Scientist: The starting design is a 74-residue minibinder against the bacterial hydrogenase assembly chaperone HypC/HupF.

Target: MCLAIPAEIVEMMDNDMVRARVGKSETFLTVSAMLLPEPAALGDYIIVHAGFALRKLDKADAEETLRLLREVAEAAEGAPAAF

Starting design: SNSFRRAVRIMVSQASAAVQRVVREHARDPIGARQEIKDIIDLFNKAIANLGDEQEPGKQDFRNMIRFLQGLLQ

Computed backbone of the complex, before any changes:
């Protein structure tokens, strides 16, 4: 089972590539936005899978998703989530 | 041209990492992993459809990964 963690676009790059920050962590991913149904922009929240941005989330949805994922991770591990 | 080749290499690298992860999941739970394997195959086919002829080496990398994943579903 793979739960996609929302990431925020922090850099637009050439060839539909973007750099995105995973949650509130210091982990960054470079992924392709070529499959997004709408243009990517700085500050957008995206769902990433297999190196591709699949869709955009509004900020409220991204924060809710992150909160739920943190709750699941903390319950499974007994420790705070890193993201 | 070089930036484009780098972008494709990054796409393939991220895709390969996802394949490695789902292979481990399949080894642990073959039935449970089937839908994610199908979803990844669909995603890789879409990536191939969006790459041009000048990115043929990258397309072949995606095709190889698809063929491998299809083998897991048999």
């Amino acid at each position: 089972m793979c739960l996609a963690i929302p990431a925020e676009i922090v850099e637009m790059m050439d060839n539909d590539m973007v750099r995105a920050r995973v949650g509130k962590s210091e982990t960054f991913l470079t992924v392709s936005a070529m499959l997004l149904p709408e243009p990517a922009a700085l500050g957008d929240y995206i769902i990433v899978h297999a190196g591709f941005a699949l869709r955009k989330l509004d900020k409220a949805d991204a924060e809710e998703t992150l909160r739920l994922l943190r709750e699941v991770a903390e319950a499974a591990e007994g420790a705070p989530a890193a993201f | 041209s070089n930036s484009f080749r780098r972008a494709v290499r990054i796409m393939v690298s991220q895709a390969s990492a996802a394949v490695q992860r789902v292979v481990r999941e399949h080894a642990r739970d073959p039935i449970g992993a089937r839908q994610e394997i199908k979803d990844i195959i669909d995603l890789f086919n879409k990536a191939i459809a969006n790459l041009g002829d000048e990115q043929e080496p990258g397309k072949q990398d995606f095709r190889n990964m698809i063929r491998f994943l299809q083998g897991l579903l048999q």

How does it sit?

Colleague: Every structure and binding outcome here is a computer prediction, with nothing measured. The binder's first helix lies across the target's Asn15, Met17, Thr30, Ser32, Met34 and Phe52, reaching the loop at Ala50 and Gly51. Its second helix meets target Met34, Leu35, His49, Phe52 and Leu54, and its third also touches Phe52.

Scientist: On the binder's first helix, Met11 touches target Met17, Ser32, Met34 and Phe52. What does methionine 11 to asparagine do?

Colleague: Computed binding goes down sharply, and no reliable bound arrangement emerges. A short, polar amide probably cannot replace a long, greasy side chain among these mostly hydrophobic neighbours.

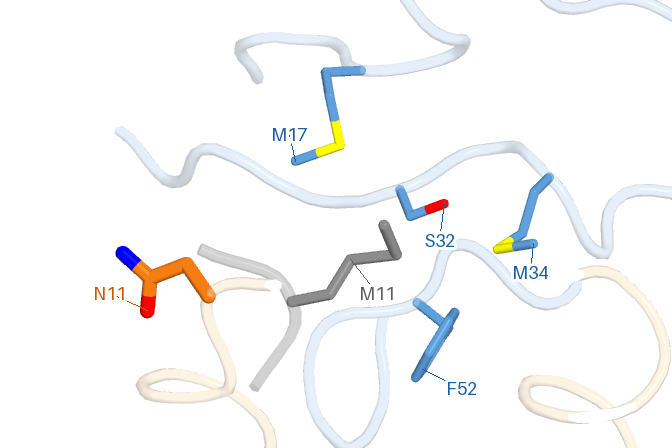
Methionine 11 to asparagine on the parent's pose, with the old side chain gray, the new one orange, and target Met17, Ser32, Met34 and Phe52 blue. Throughout, dashed lines are the polar contacts of just the one model drawn; only those that persist from model to model count as bonds in the text.

Scientist: One turn along, the binder's Ala15 only grazes target Ala50. What about alanine 15 to phenylalanine?

Colleague: That sends computed binding far down, leaving the binder's placement uncertain. There is likely too little room for a ring beside that target loop.

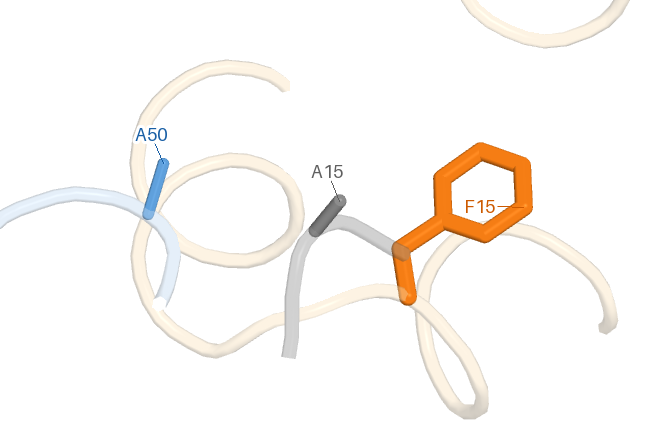
Alanine 15 to phenylalanine on the parent's pose, beside target Ala50.

Scientist: Near the start of that helix, Phe4 rests against target Asn15. How does phenylalanine 4 to methionine fare?

Colleague: Computed binding goes up, and this design becomes the parent for further mutations. Met4 still rests on Asn15, while the binder's Leu43 loses contact with target Leu35 and Phe52. A flexible chain may suit the polar loop better than a rigid ring, though the contacts don't explain the gain.

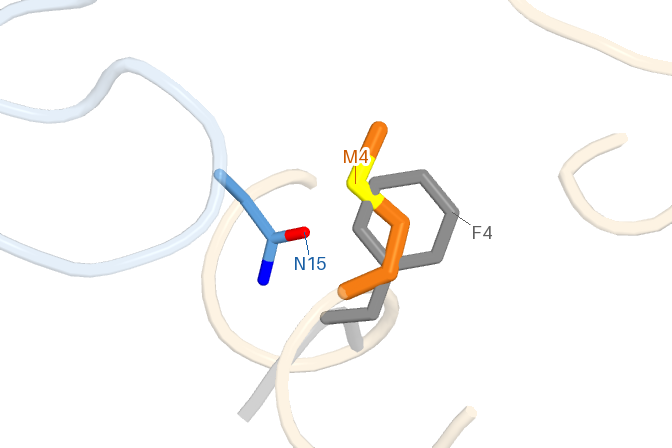
Phenylalanine 4 to methionine, beside target Asn15.

Scientist: Gln14, also on the first helix, lies against target Gly51. What happens with glutamine 14 to phenylalanine?

Colleague: Computed binding drops steeply, with no dependable pose. Glycine leaves the loop's backbone exposed, and a flexible, polar glutamine plausibly fits against it better than a bulky ring.

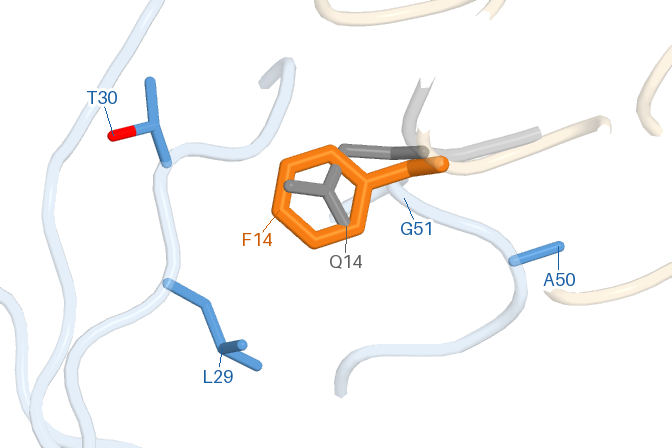
Glutamine 14 to phenylalanine, with target Leu29, Thr30, Ala50 and Gly51.

Scientist: In this parent, the binder's Met11 contacts target Met17, Ser32 and Met34. And methionine 11 to phenylalanine?

Colleague: Down goes computed binding, by a wide margin, and the complex is no longer well defined. Being hydrophobic is apparently not enough here: the site seems to need methionine's slender, bendable shape.

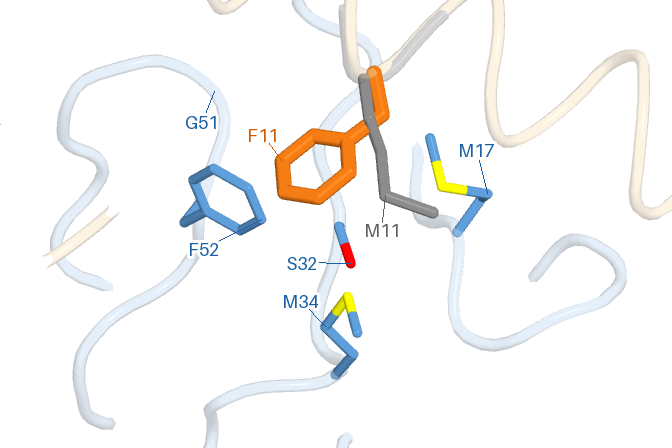
Methionine 11 to phenylalanine on the parent's pose, among target Met17, Ser32, Met34, Gly51 and Phe52.

Scientist: Its neighbour in the helix, Ile10, sits on the target's strand residues Met17 and Thr30. What comes of isoleucine 10 to tyrosine?

Colleague: A large fall in computed binding. The binder has no convincing placement, perhaps because the long phenol cannot lie against the strands as the compact isoleucine does.

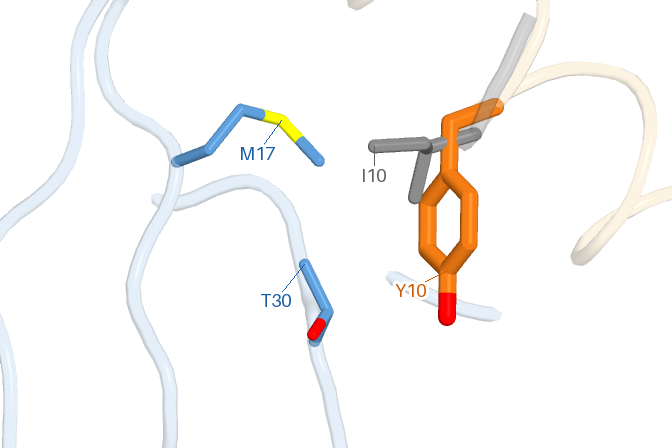
Isoleucine 10 to tyrosine, with target Met17 and Thr30.

Scientist: On the binder's second helix, Lys46 leans on target Leu35. How about lysine 46 to tryptophan?

Colleague: Computed binding goes down heavily, and the pose becomes unreliable. Lysine can lay its carbon chain on a leucine while keeping its charge in water, which a broad, uncharged indole presumably cannot imitate.

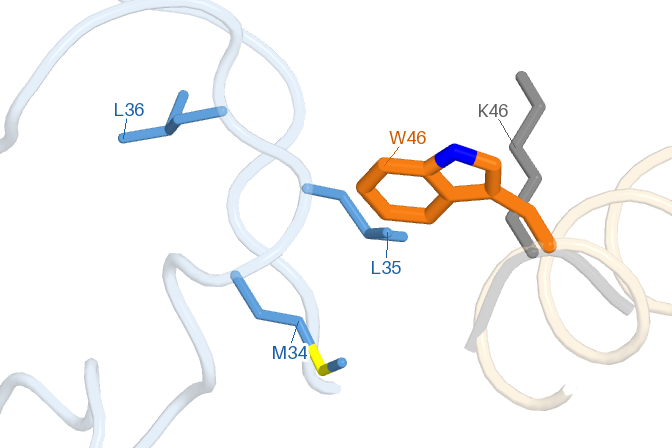
Lysine 46 to tryptophan on the parent's pose, near target Met34, Leu35 and Leu36.

Scientist: Leu43, on the same helix, touches target His49 and Leu54. What does leucine 43 to phenylalanine give?

Colleague: Much lower computed binding, without a trustworthy complex. The ring may be too large for the space between this helix and the target's strands.

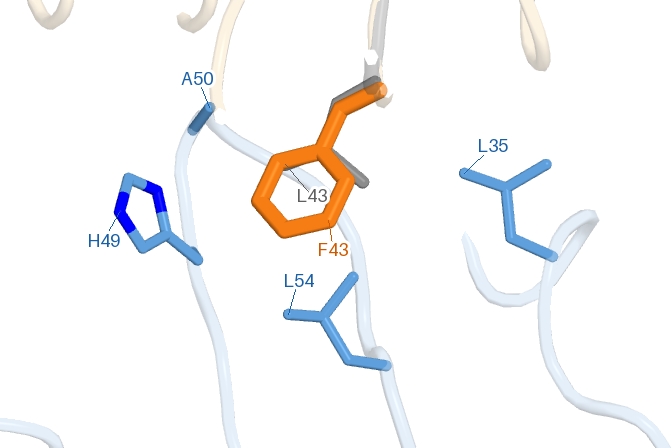
Leucine 43 to phenylalanine, with target Leu35, His49, Ala50 and Leu54.

Scientist: Earlier in that helix, the parent's Glu36 contacts target Cys2. What about glutamate 36 to phenylalanine?

Colleague: Computed binding goes a long way down, and no clear pose remains. The mutation removes a negative charge near the target's amino terminus and His49, where a polar partner may be preferred. The added bulk could also matter.

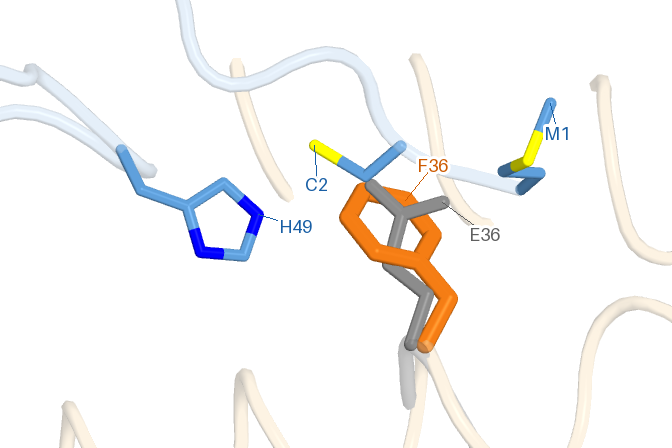
Glutamate 36 to phenylalanine on the parent's pose, near target Met1, Cys2 and His49.

Scientist: Back at the binder's Met11, against target Met17, Ser32 and Met34, what does methionine 11 to alanine do?

Colleague: It takes computed binding down sharply, with the binder's position unresolved. Alanine probably leaves a hollow. Taken with asparagine and phenylalanine, this suggests the site needs length, flexibility and hydrophobicity together.

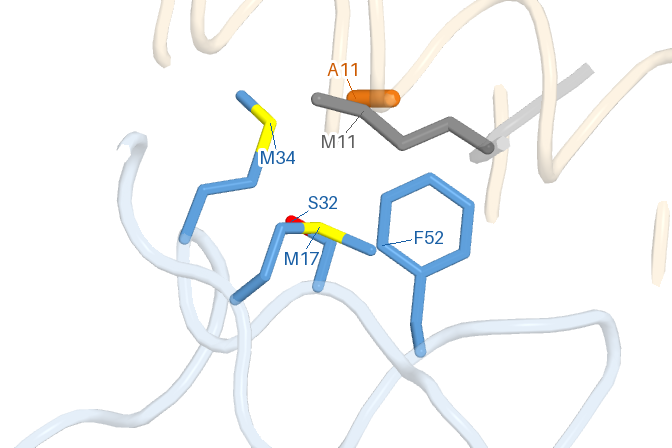
Methionine 11 to alanine, among target Met17, Ser32, Met34 and Phe52.

Scientist: Ala18, further along the first helix, nestles against target Ala50. And alanine 18 to isoleucine?

Colleague: Computed binding falls far below the parent's, and no pose is credible. As at binder position 15, the helix seems to pass too close to the loop to carry a large side chain.

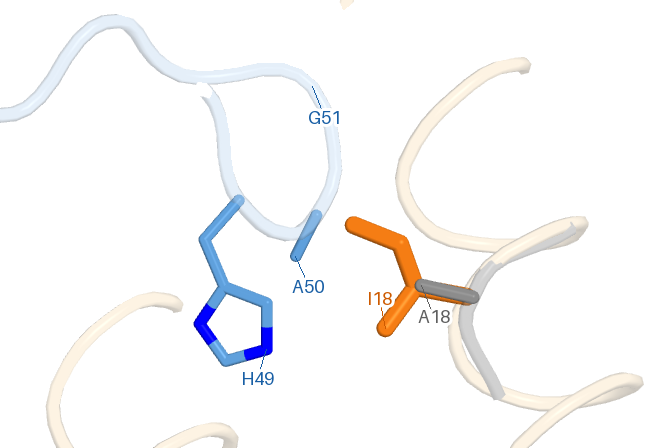
Alanine 18 to isoleucine on the parent's pose, beside target His49, Ala50 and Gly51.

Scientist: The binder's Ala17 makes no consistent contact with the target. What follows from alanine 17 to glutamine?

Colleague: Computed binding is about level, so the parent keeps alanine. Glutamine finds no lasting partner either, probably because this position faces away from the interface.

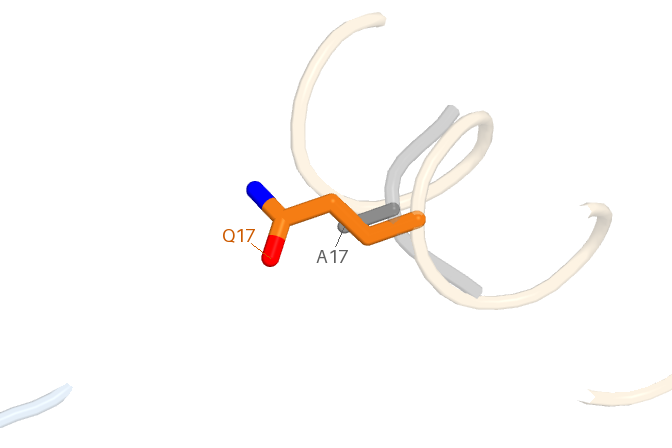
Alanine 17 to glutamine, with no target residue close enough to draw.

Scientist: At the end of the second helix, Asn50 touches target Met34. How does asparagine 50 to methionine do?

Colleague: Computed binding hardly moves, and the mutation is not carried forward. Methionine touches the same Met34, so extra hydrophobicity appears to add little here.

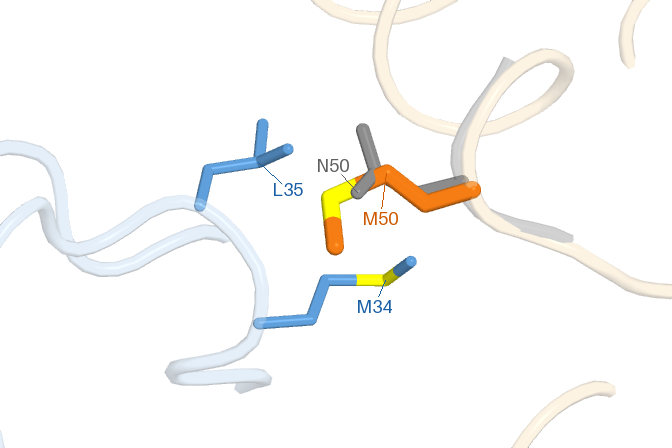
Asparagine 50 to methionine, with target Met34 and Leu35.

Scientist: The parent's Met4 rests on target Asn15. What about methionine 4 to serine?

Colleague: Computed binding holds roughly steady, and Met4 stays. Serine only brushes Asn15, while the binder's Ala7 picks up contact with it. Since serine does about as well, the earlier gain may owe more to removing phenylalanine than to adding methionine.

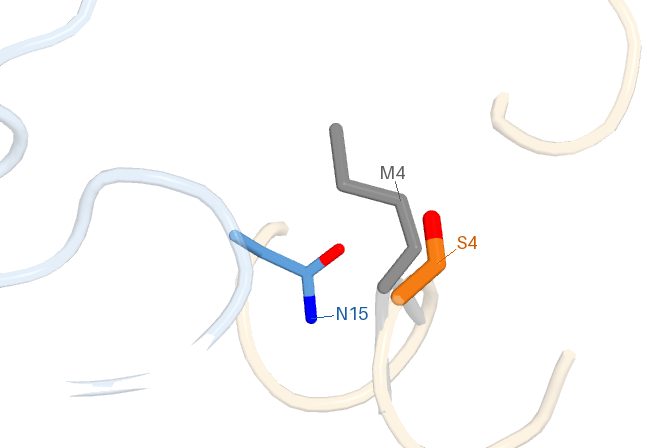
Methionine 4 to serine, beside target Asn15.

Scientist: Returning to the binder's Leu43, against target His49 and Leu54, what does leucine 43 to isoleucine give?

Colleague: Computed binding goes up, making this design the parent. Ile43 keeps both contacts and adds target Phe52. The binder's Met11 also regains Phe52, while its Phe44 shifts from Phe52 to target Ala50. Branching nearer the backbone likely improves the fit without adding the volume that phenylalanine does.

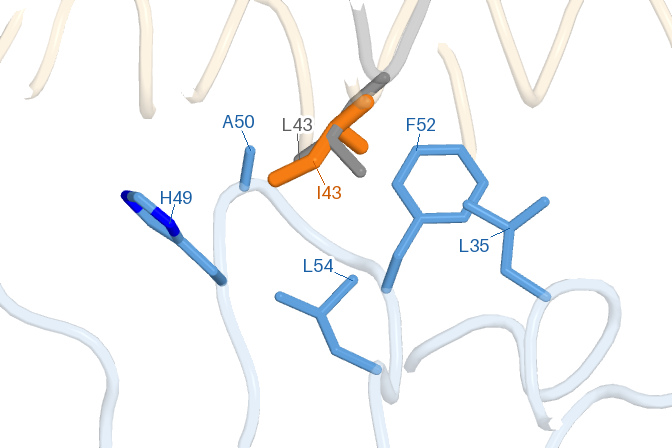
Leucine 43 to isoleucine, with target Leu35, His49, Ala50, Phe52 and Leu54.

Scientist: The binder's Lys46 still leans on target Leu35. What happens with lysine 46 to arginine?

Colleague: The mutation moves computed binding up and is kept. Arginine lies on the same Leu35, so the contacts alone don't account for the rise. Unlike tryptophan, it preserves a flexible chain and a positive charge, and its flat tip may cover the leucine better than lysine's does.

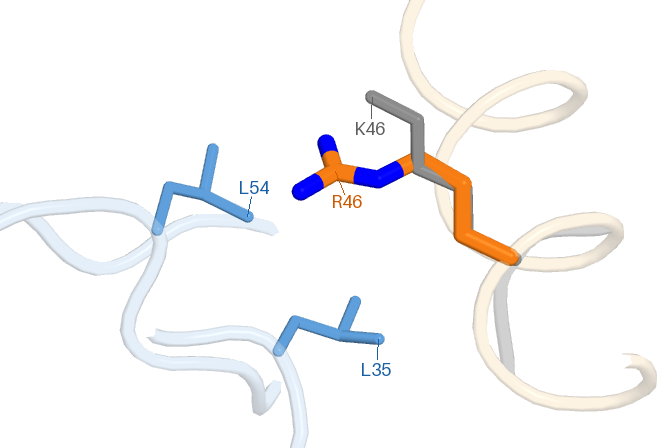
Lysine 46 to arginine, with target Leu35 and Leu54.

Scientist: Which design ranks highest overall?

Colleague: The one combining phenylalanine 4 to methionine, leucine 43 to isoleucine and lysine 46 to arginine. Its computed binding is far above the starting design's, and its interface is predicted with confidence.

Final design: SNSMRRAVRIMVSQASAAVQRVVREHARDPIGARQEIKDIIDIFNRAIANLGDEQEPGKQDFRNMIRFLQGLLQ

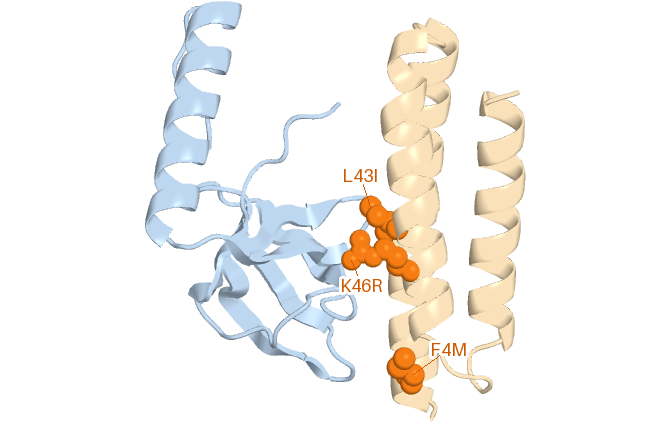
The whole final complex, with the target pale blue, the binder pale orange, and the side chains that differ from the start as orange spheres.

Scientist: So what does this target want from a binder?

Colleague: The predictions favor a closely fitted hydrophobic centre. That means a flexible methionine at binder position 11, against target Met17, Ser32, Met34 and Phe52, and isoleucine at 43, against target His49, Phe52 and Leu54. The binder's Ile10 covers target Met17. Its Ala47 and Phe62 also meet target Phe52, though no mutation tests them.

Around that centre, they favor small alanines at binder positions 15 and 18 and glutamine at 14, along the target's Ala50 and Gly51 loop. They also favor glutamate at 36, which hydrogen bonds to target His49 in the final model, and a long, positive side chain at 46, preferably arginine, over target Leu35. Binder position 4 accepts methionine or serine, 17 tolerates glutamine, and 50 tolerates methionine.

They argue against shortening the binder's Met11, putting bulk at 15 or 18, and placing aromatic rings at 4, 10, 11, 14, 36, 43 or 46. On this surface, predicted binding seems to depend more on matching shape than on adding hydrophobic mass.